Redesigning an antibody Fv against an SMI1/KNR4 family protein

The target, a bacterial SMI1/KNR4 family protein: MKLLNAKELYDTFEYPESFQKVVELNLIDYDLWYLMSNEQVLTRIEGLKNRYPNRKLIPFARRDDSDDIACFEIGKADKVEIIHDFTGVGYEQRKEFETFWDWFKSAIDEMVEYNE

The starting Fv, numbered sequentially along each chain: VH: DVQLQESGPSLVKPSQTLSLTCSVTGDSRKSSSWSWIRKFPGNRLEYMGYVSYIGFSNYNPSLKSRISITRDTSKNQYYLDLNSVTTEDTATYYCANYNLKYWGQGTLVTVSA VL: DIVLTQSPATLSVTPGNSVSLSCRASQSVGDDLHWYQQKSHESPRLLIKYDSILVSGIPSRFRGRGRGTRFRLSINSVETEDFGMYFCQQEHEGLFTFGGGTKLEIK

Folding the sequences together gives this model.
């Protein structure tokens, strides 16, 4: 899996080093959460711009059991926001994690709990 | 394991509301969303819509004026209501999870006078 | 709506031969394309998710491959338990649709 060039998404966006490390280690599928392919990211960004026009979200992970996605947002460093997509404006933000590692640990904990 | 079971009437008259229940066992997750799909005579599948774990629903545009998918989380039950049915709504109805990995057995509903 | 067109509608094959089933999307769905098998009187079973990822427990004779709007399901050396209906399904942007299906039957 190759990361998109940041200018292909937004001029000022760079993927956090933590996210880049996870991709480099090929840690892609966590059973419930999984990282999105570049095609999925490009397509979803266009949809997110239309559904939430006042936000600059960069989706990076999806789930198989709901329409939740994990996103970075322009200007928020490596904070991760859980977006319940396909809702009305103002209803999409479900949860946030202060860092990508906080989200990653939570995703792995959920995988472990699901498989116990 | 996750198991799904559809229940409801097998015969509905034209112009009435078709109402079905999906009962889910073996899934303790609070983040799951649930779908309804139907299979027409002649083997065509149609995705009808889903209800999310926060209670929002997303519907097939062709059905949007007459469909309602709702839930009762205390019972782990999910409901399909299809209004103003015609004979064209005769199908086998399935409930499934969001990613369509777990399916119920299906229930045949015939719409006939 | 994204329309999925499956071809052929019916495919007759002698067990042991290999087949390829086609699914064409009316617009790009990225890799949000999945394949299901449905045997008579059974519920659909997921075979391939996200274009090419084989679901756990599905035999390796099944292979998905696709690009943009064109997708194929291959079955290498068809076995008698493989006969039935095959559907492609897309979940692009929350708009879920199925193809019309391909019936795989014994020749």
């Amino acid at each position: 899996m190759k990361l998109l060039n940041a200018k292909e998404l937004y001029d000022t966006f760079e993927y956090p080093e933590s996210f880049q490390k996870v991709v480099e280690l090929n840690l892609i599928d966590y059973d419930l959460w999984y990282l999105m392919s570049n095609e999925q990211v490009l397509t979803r960004i266009e949809g997110l711009k239309n559904r939430y026009p006042n936000r600059k979200l960069i989706p990076f992970a999806r789930r198989d059991d709901s329409d939740d996605i994990a996103c970075f947002e322009i200007g928020k460093a490596d904070k991760v926001e859980i977006i319940h997509d396909f809702t009305g404006v103002g209803y999409e933000q479900r949860k946030e994690f202060e860092t990508f590692w906080d989200w990653f640990k939570s995703a792995i904990d959920e995988m472990v709990e699901y498989n116990e | 394991d996750v198991q799904l079971q559809e229940s409801g009437p097998s015969l509905v008259k034209p112009s009435q509301t078709l109402s079905l229940t999906c009962s889910v066992t073996g899934d303790s997750r609070k983040s799951s969303s649930w779908s309804w799909i139907r299979k027409f005579p002649g083997n065509r599948l149609e995705y009808m819509g889903y209800v999310s774990y926060i209670g929002f629903s997303n519907y097939n545009p062709s059905l949007k004026s007459r469909i309602s998918i709702t839930r009762d989380t205390s019972k782990n039950q999910y409901y399909l209501d299809l209004n103003s049915v015609t004979t064209e709504d005769t199908a086998t109805y399935y409930c499934a999870n969001y990613n369509l990995k777990y399916w119920g057995q299906g229930t045949l509903v015939t719409v006939s006078a | 709506d994204i329309v999925l067109t499956q071809s052929p509608a019916t495919l007759s094959v002698t067990p042991g031969n290999s087949v390829s089933l086609s699914c064409r999307a009316s617009q790009s769905v990225g890799d949000d394309l999945h394949w299901y098998q449905q045997k008579s009187h059974e519920s659909p079973r997921l075979l391939i998710k996200y274009d090419s990822i084989l679901v756990s427990g599905i035999p390796s004779r099944f292979r998905g491959r696709g690009r943009g709007t064109r997708f194929r399901l291959s079955i290498n050396s068809v076995e008698t338990e493989d006969f039935g209906m095959y559907f492609c399904q897309q979940e692009h942007e929350g708009l879920f649709t199925f193809g019309g299906g391909t019936k795989l039957e014994i020749k």

All structures and outcomes here came from computation, and none was measured in the laboratory.

The first candidate put glycine in place of VH Ser31, and predicted binding stayed about level. The serine in CDR-H1 had hydrogen-bonded to the target's Arg63 and Asp65, whereas glycine only grazed Asp65 and Ser66. Those bonds apparently contributed little, and the starting design remained the running best.

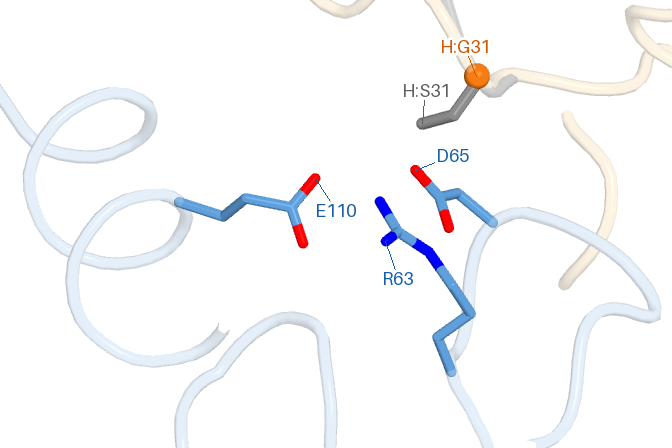
Glycine in place of VH Ser31, with the old side chain gray, the new residue orange and the target's Arg63, Asp65 and Glu110 blue. Each close-up shows one of several predicted models, with close polar atoms joined by dashes; a bond that most other predictions lack is treated as absent in the text.

With methionine in place of VH Arg29, also in CDR-H1, the Fv was predicted to bind far worse. Arginine had rested against the target's Asp65 and Tyr114 and formed a salt bridge with the aspartate. Methionine is long but uncharged, and no reliable complex emerged, suggesting that length alone was not enough.

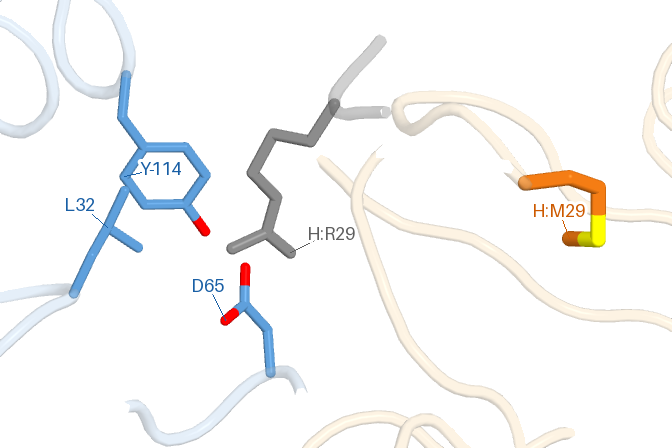
Methionine in place of VH Arg29, overlaid on the earlier pose near the target's Leu32, Asp65 and Tyr114.

Arginine in place of both VH Ser31 and VH Asn58 gave a better predicted binder, which became the running best. Arg58 in CDR-H2 lay against the target's Phe86, which asparagine had hardly reached. Arg31 gave up the serine's hydrogen bonds and sat against the target's Arg63, despite their like charges. Elsewhere, VH Tyr98 and Asn99 gained hydrogen bonds to the target's Asp67 and Asp64, respectively, while VL Lys49 lost its salt bridge to Asp64. Extra positive charge may have suited this acidic loop, but neither swap could be credited alone.

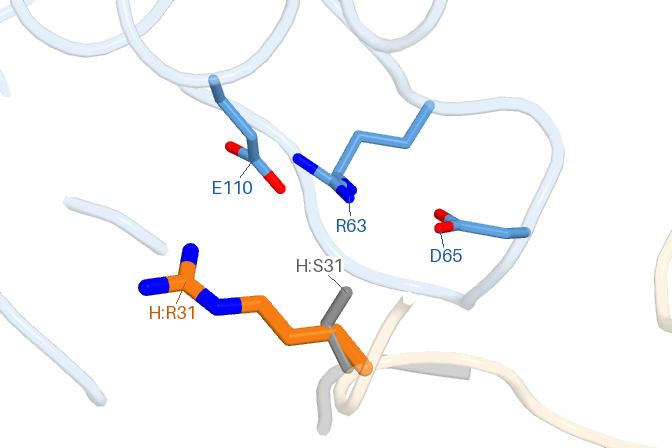
Arginine in place of VH Ser31, beside the target's Arg63, Asp65 and Glu110.

The next candidate combined isoleucine in place of VH Tyr50 with lysine in place of VL Gly30, and was predicted to bind far worse. The CDR-H2 tyrosine had packed against and hydrogen-bonded to the target's Asp67, while the CDR-L1 glycine had only brushed the target's Glu39. Isoleucine offers a carboxylate no polar partner, but without a trustworthy pose the cause was uncertain.

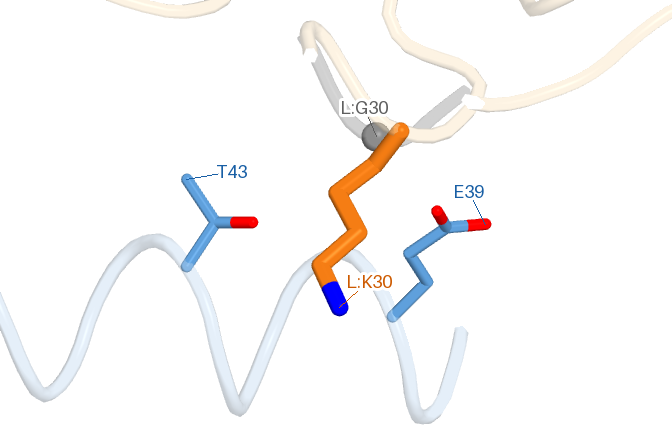
Lysine in place of VL Gly30, overlaid on the earlier pose near the target's Glu39 and Thr43.

Lysine in place of VL Gly30, paired this time with glutamine in place of VL Asp32, left predicted binding essentially unchanged. Lysine reached the target's Glu39, but glutamine lost the aspartate's hydrogen bond to the target's Gln40 and salt bridge to Arg62. Gain and loss may have cancelled, and neither swap was kept. Since lysine was tolerated here, isoleucine looked the likelier cause of the previous drop.

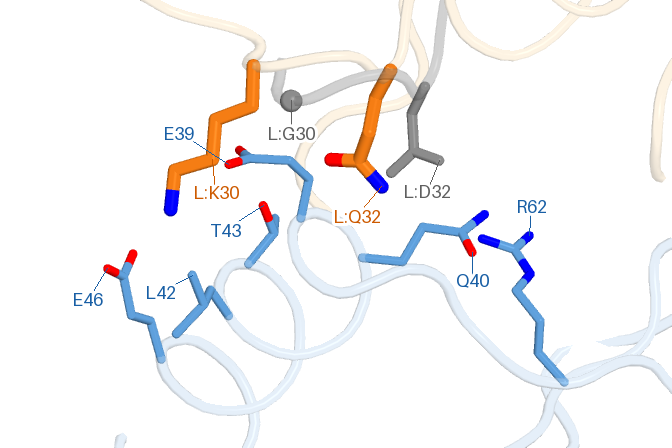
Lysine in place of VL Gly30 and glutamine in place of VL Asp32, with the target's Glu39, Gln40, Thr43 and Arg62.

Glutamate in place of VH Tyr50 made a far poorer predicted binder, with no dependable pose. Where tyrosine had hydrogen-bonded to the target's Asp67, the swap would have set one negative charge near another, so repulsion was a plausible cause.

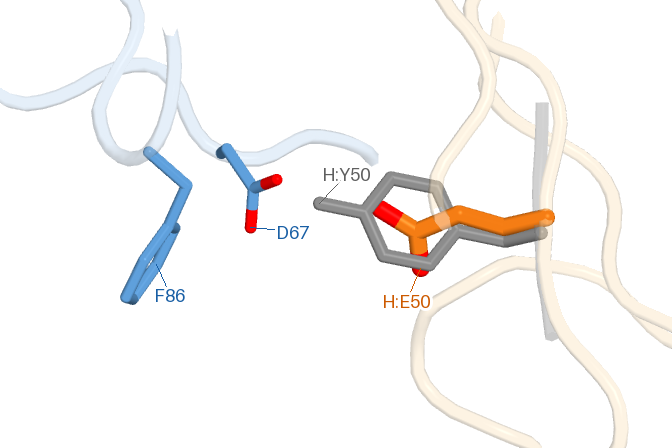
Glutamate in place of VH Tyr50, overlaid on the earlier pose near the target's Asp67 and Phe86.

A candidate with tyrosine in place of VH Ser33 and aspartate in place of VL Glu91 was predicted to bind far worse. The CDR-H1 serine had shared a backbone-to-backbone hydrogen bond with the target's Asp65, and the CDR-L3 glutamate had formed a salt bridge with the target's Arg62. A bulky ring might have forced the backbones apart, or the shorter acid might have fallen short. No convincing complex was available to settle the question.

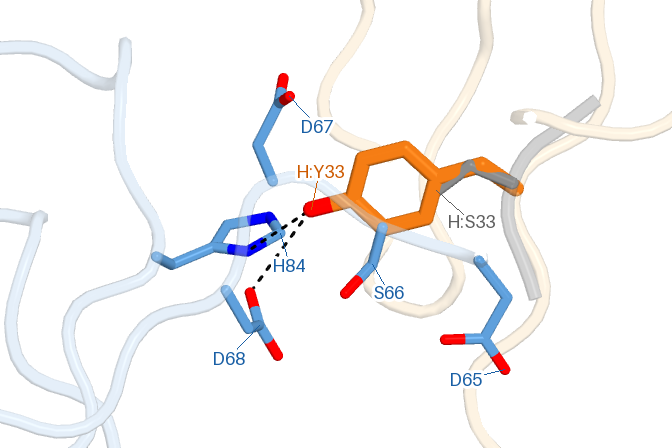
Tyrosine in place of VH Ser33, with the target's Asp65, Ser66, Asp67, Asp68 and His84.

On its own, arginine in place of VH Ser33 yielded a much poorer predicted binder that could not be placed reliably on the target. Positive charge might seem ideal beside the target's Asp65, but serine had made its bond through the backbone. Such a close approach probably left little room for a large side chain.

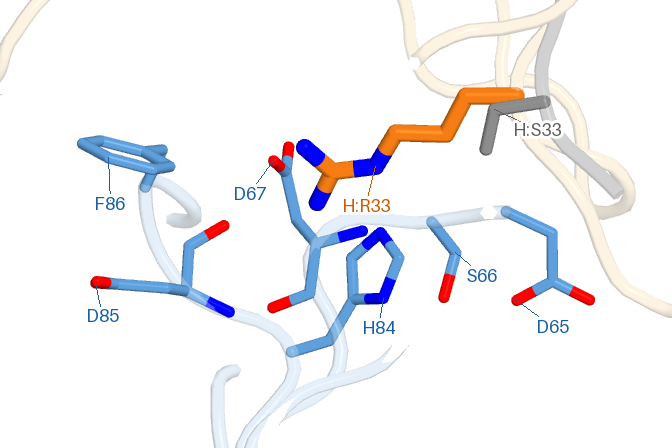
Arginine in place of VH Ser33, overlaid on the earlier pose near the target's Asp65, Asp67, His84 and Phe86.

Alanine in place of VL Glu93 was predicted to bind about as well as the running best, and was not adopted. The CDR-L3 glutamate had paired with the target's Arg51 and leaned on Phe86, while alanine kept only faint contact with that ring. The salt bridge seemed dispensable, as often happens when water competes for the charges.

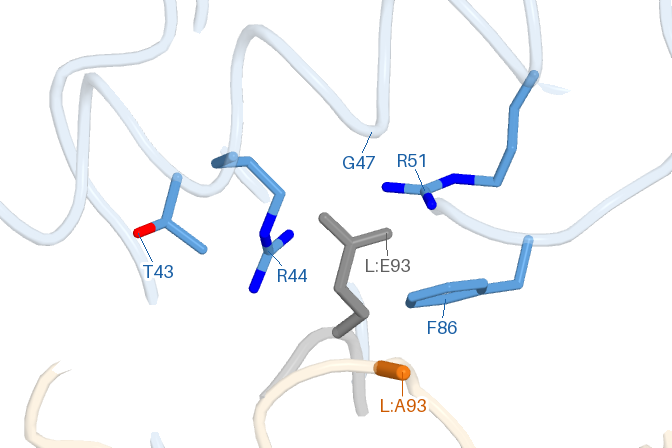
Alanine in place of VL Glu93, with the target's Thr43, Arg51 and Phe86.

Glutamine in place of VH Ser33, together with tryptophan in place of VH Ser52, produced a far poorer predicted binder. The serines had hydrogen-bonded to the target's Asp65 backbone and His84, respectively, and the new candidate had no credible pose. Both swaps added bulk, so crowding was a reasonable explanation, though either could have been responsible.

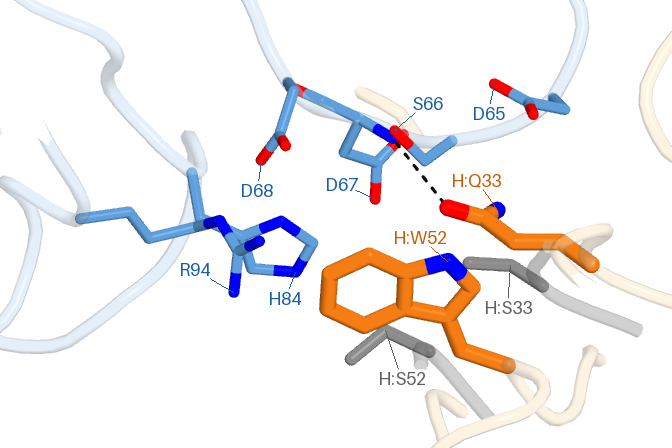
Glutamine in place of VH Ser33 and tryptophan in place of VH Ser52, with the target's Asp65, Asp67, His84 and Arg94.

Tyrosine in place of VH Phe56 made little difference to predicted binding. Both rings sat against the target's Phe86 and Thr87 from CDR-H2, and tyrosine added a hydrogen bond to the Phe86 backbone. That bond may merely have repaid the cost of shedding water from the hydroxyl, and phenylalanine stayed.

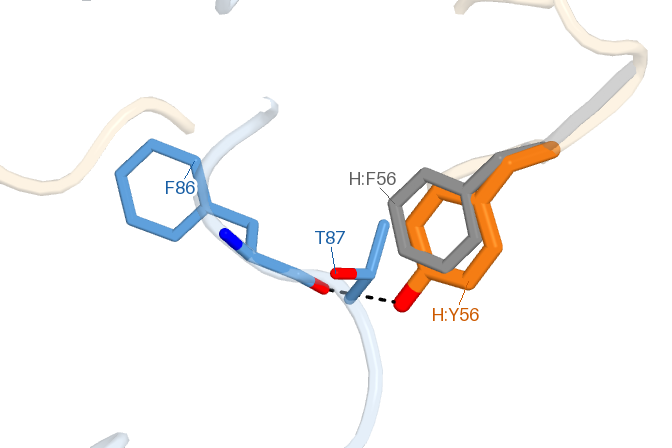
Tyrosine in place of VH Phe56, beside the target's Phe86 and Thr87.

With glutamine in place of VH Arg58, the candidate was predicted to bind worse. Both side chains packed against the target's Phe86, so the contacts did not explain the loss. Arginine's charge may have helped near that aromatic ring and the target's Asp67, and it was retained.

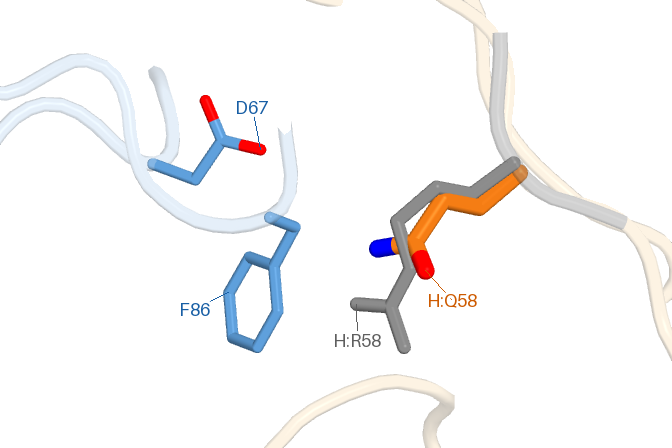
Glutamine in place of VH Arg58, near the target's Asp67 and Phe86.

Histidine in place of VL Gly30 was neither a better nor a poorer predicted binder. It hydrogen-bonded to the target's Glu39 and Thr43, far more contact than glycine had managed. However, VL Asp32 lost its bonds to the target's Gln40 and Arg62, and VL Tyr50 replaced VH Asn99 in hydrogen-bonding to the target's Asp64. The swap apparently just traded contacts and was set aside.

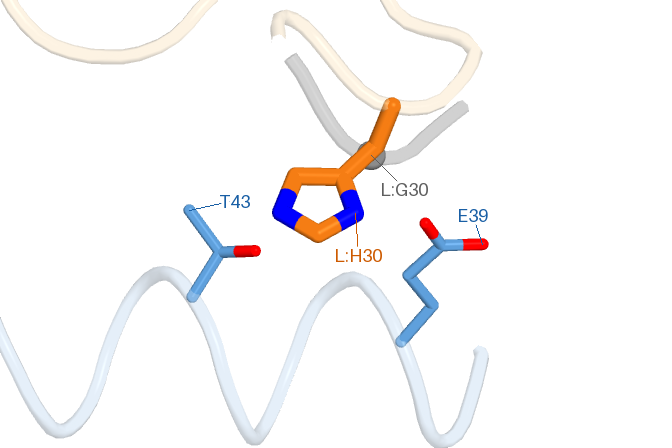
Histidine in place of VL Gly30, beside the target's Glu39 and Thr43.

Asparagine in place of VH Tyr53 and tryptophan in place of VL Glu93 were together predicted to bind far worse, and gave no reliable structure. The CDR-H2 tyrosine had nestled against the target's Ser66, Asp68 and His84 and hydrogen-bonded to Asp68. Alanine had already shown that the glutamate's salt bridge to the target's Arg51 could be spared, so the lost ring or tryptophan's bulk was the likelier problem.

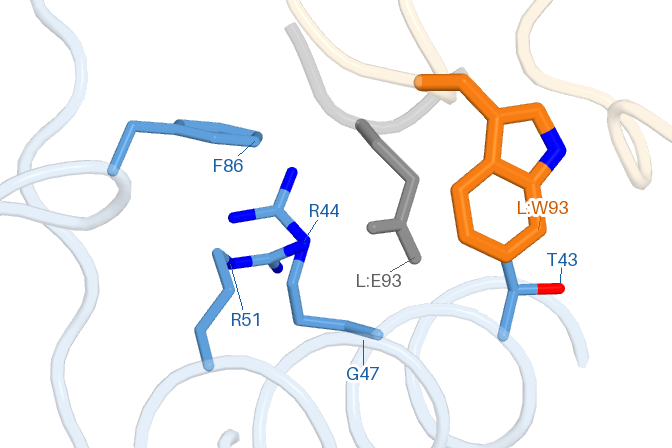
Tryptophan in place of VL Glu93, with the target's Thr43, Arg44, Arg51 and Phe86.

Glutamine in place of VH Tyr50 was predicted to bind better and became the running best. It scarcely contacted the target's Asp67, tyrosine's former partner, but VH Arg58 now formed a salt bridge there. VL Lys49 also regained its bridge to the target's Asp64, although VH Asn99 and VL Asp32 lost hydrogen bonds to the target's Asp64 and Gln40, respectively. A smaller, neutral, polar residue probably made room for the arginine without isoleucine's greasiness or glutamate's repulsion.

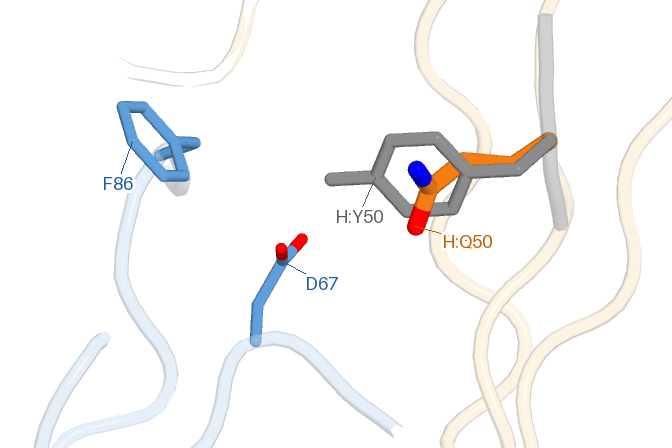
Glutamine in place of VH Tyr50, near the target's Asp67 and Phe86.

That candidate was the best overall, carrying VH Arg31, Gln50 and Arg58. It was predicted to bind far better than the start, with moderate confidence in the modelled interface.

Its sequence: VH: DVQLQESGPSLVKPSQTLSLTCSVTGDSRKRSSWSWIRKFPGNRLEYMGQVSYIGFSRYNPSLKSRISITRDTSKNQYYLDLNSVTTEDTATYYCANYNLKYWGQGTLVTVSA VL: DIVLTQSPATLSVTPGNSVSLSCRASQSVGDDLHWYQQKSHESPRLLIKYDSILVSGIPSRFRGRGRGTRFRLSINSVETEDFGMYFCQQEHEGLFTFGGGTKLEIK

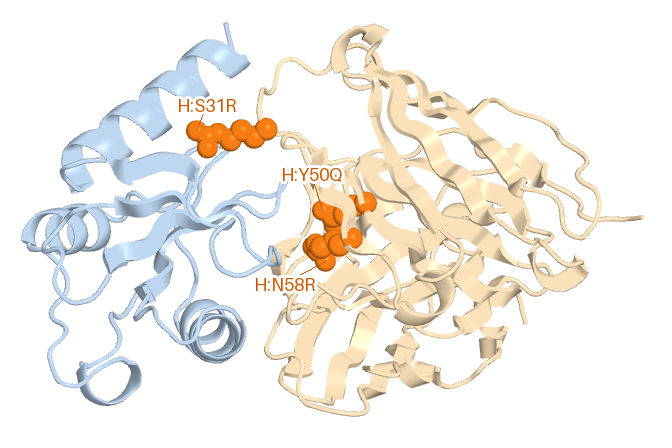
The final complex, with the target pale blue, the Fv pale orange and the changed side chains as orange spheres.

The predictions favored a binder built around the target's acidic loop from Asp64 to Asp68. That meant arginine at VH 29 against Asp65 and Tyr114, and arginine at VH 58 reaching Asp67 and Phe86, with neutral, polar glutamine at VH 50. VH Arg31 bridged to the target's Asp68 and Glu110 in the final model, though it was never tested alone. Small serines at VH 33 and 52 and aromatic rings at VH 53, 56 and 98 completed that surface, while VL Asp32 and Glu91 met the target's Arg62.

The predictions disfavored removing the charge at VH 29 or 58, enlarging VH 33, and placing an acid, or probably a branched hydrophobe, at VH 50. VL 30 tolerated new contacts and VL 93 tolerated losing its salt bridge, but neither offered a predicted gain.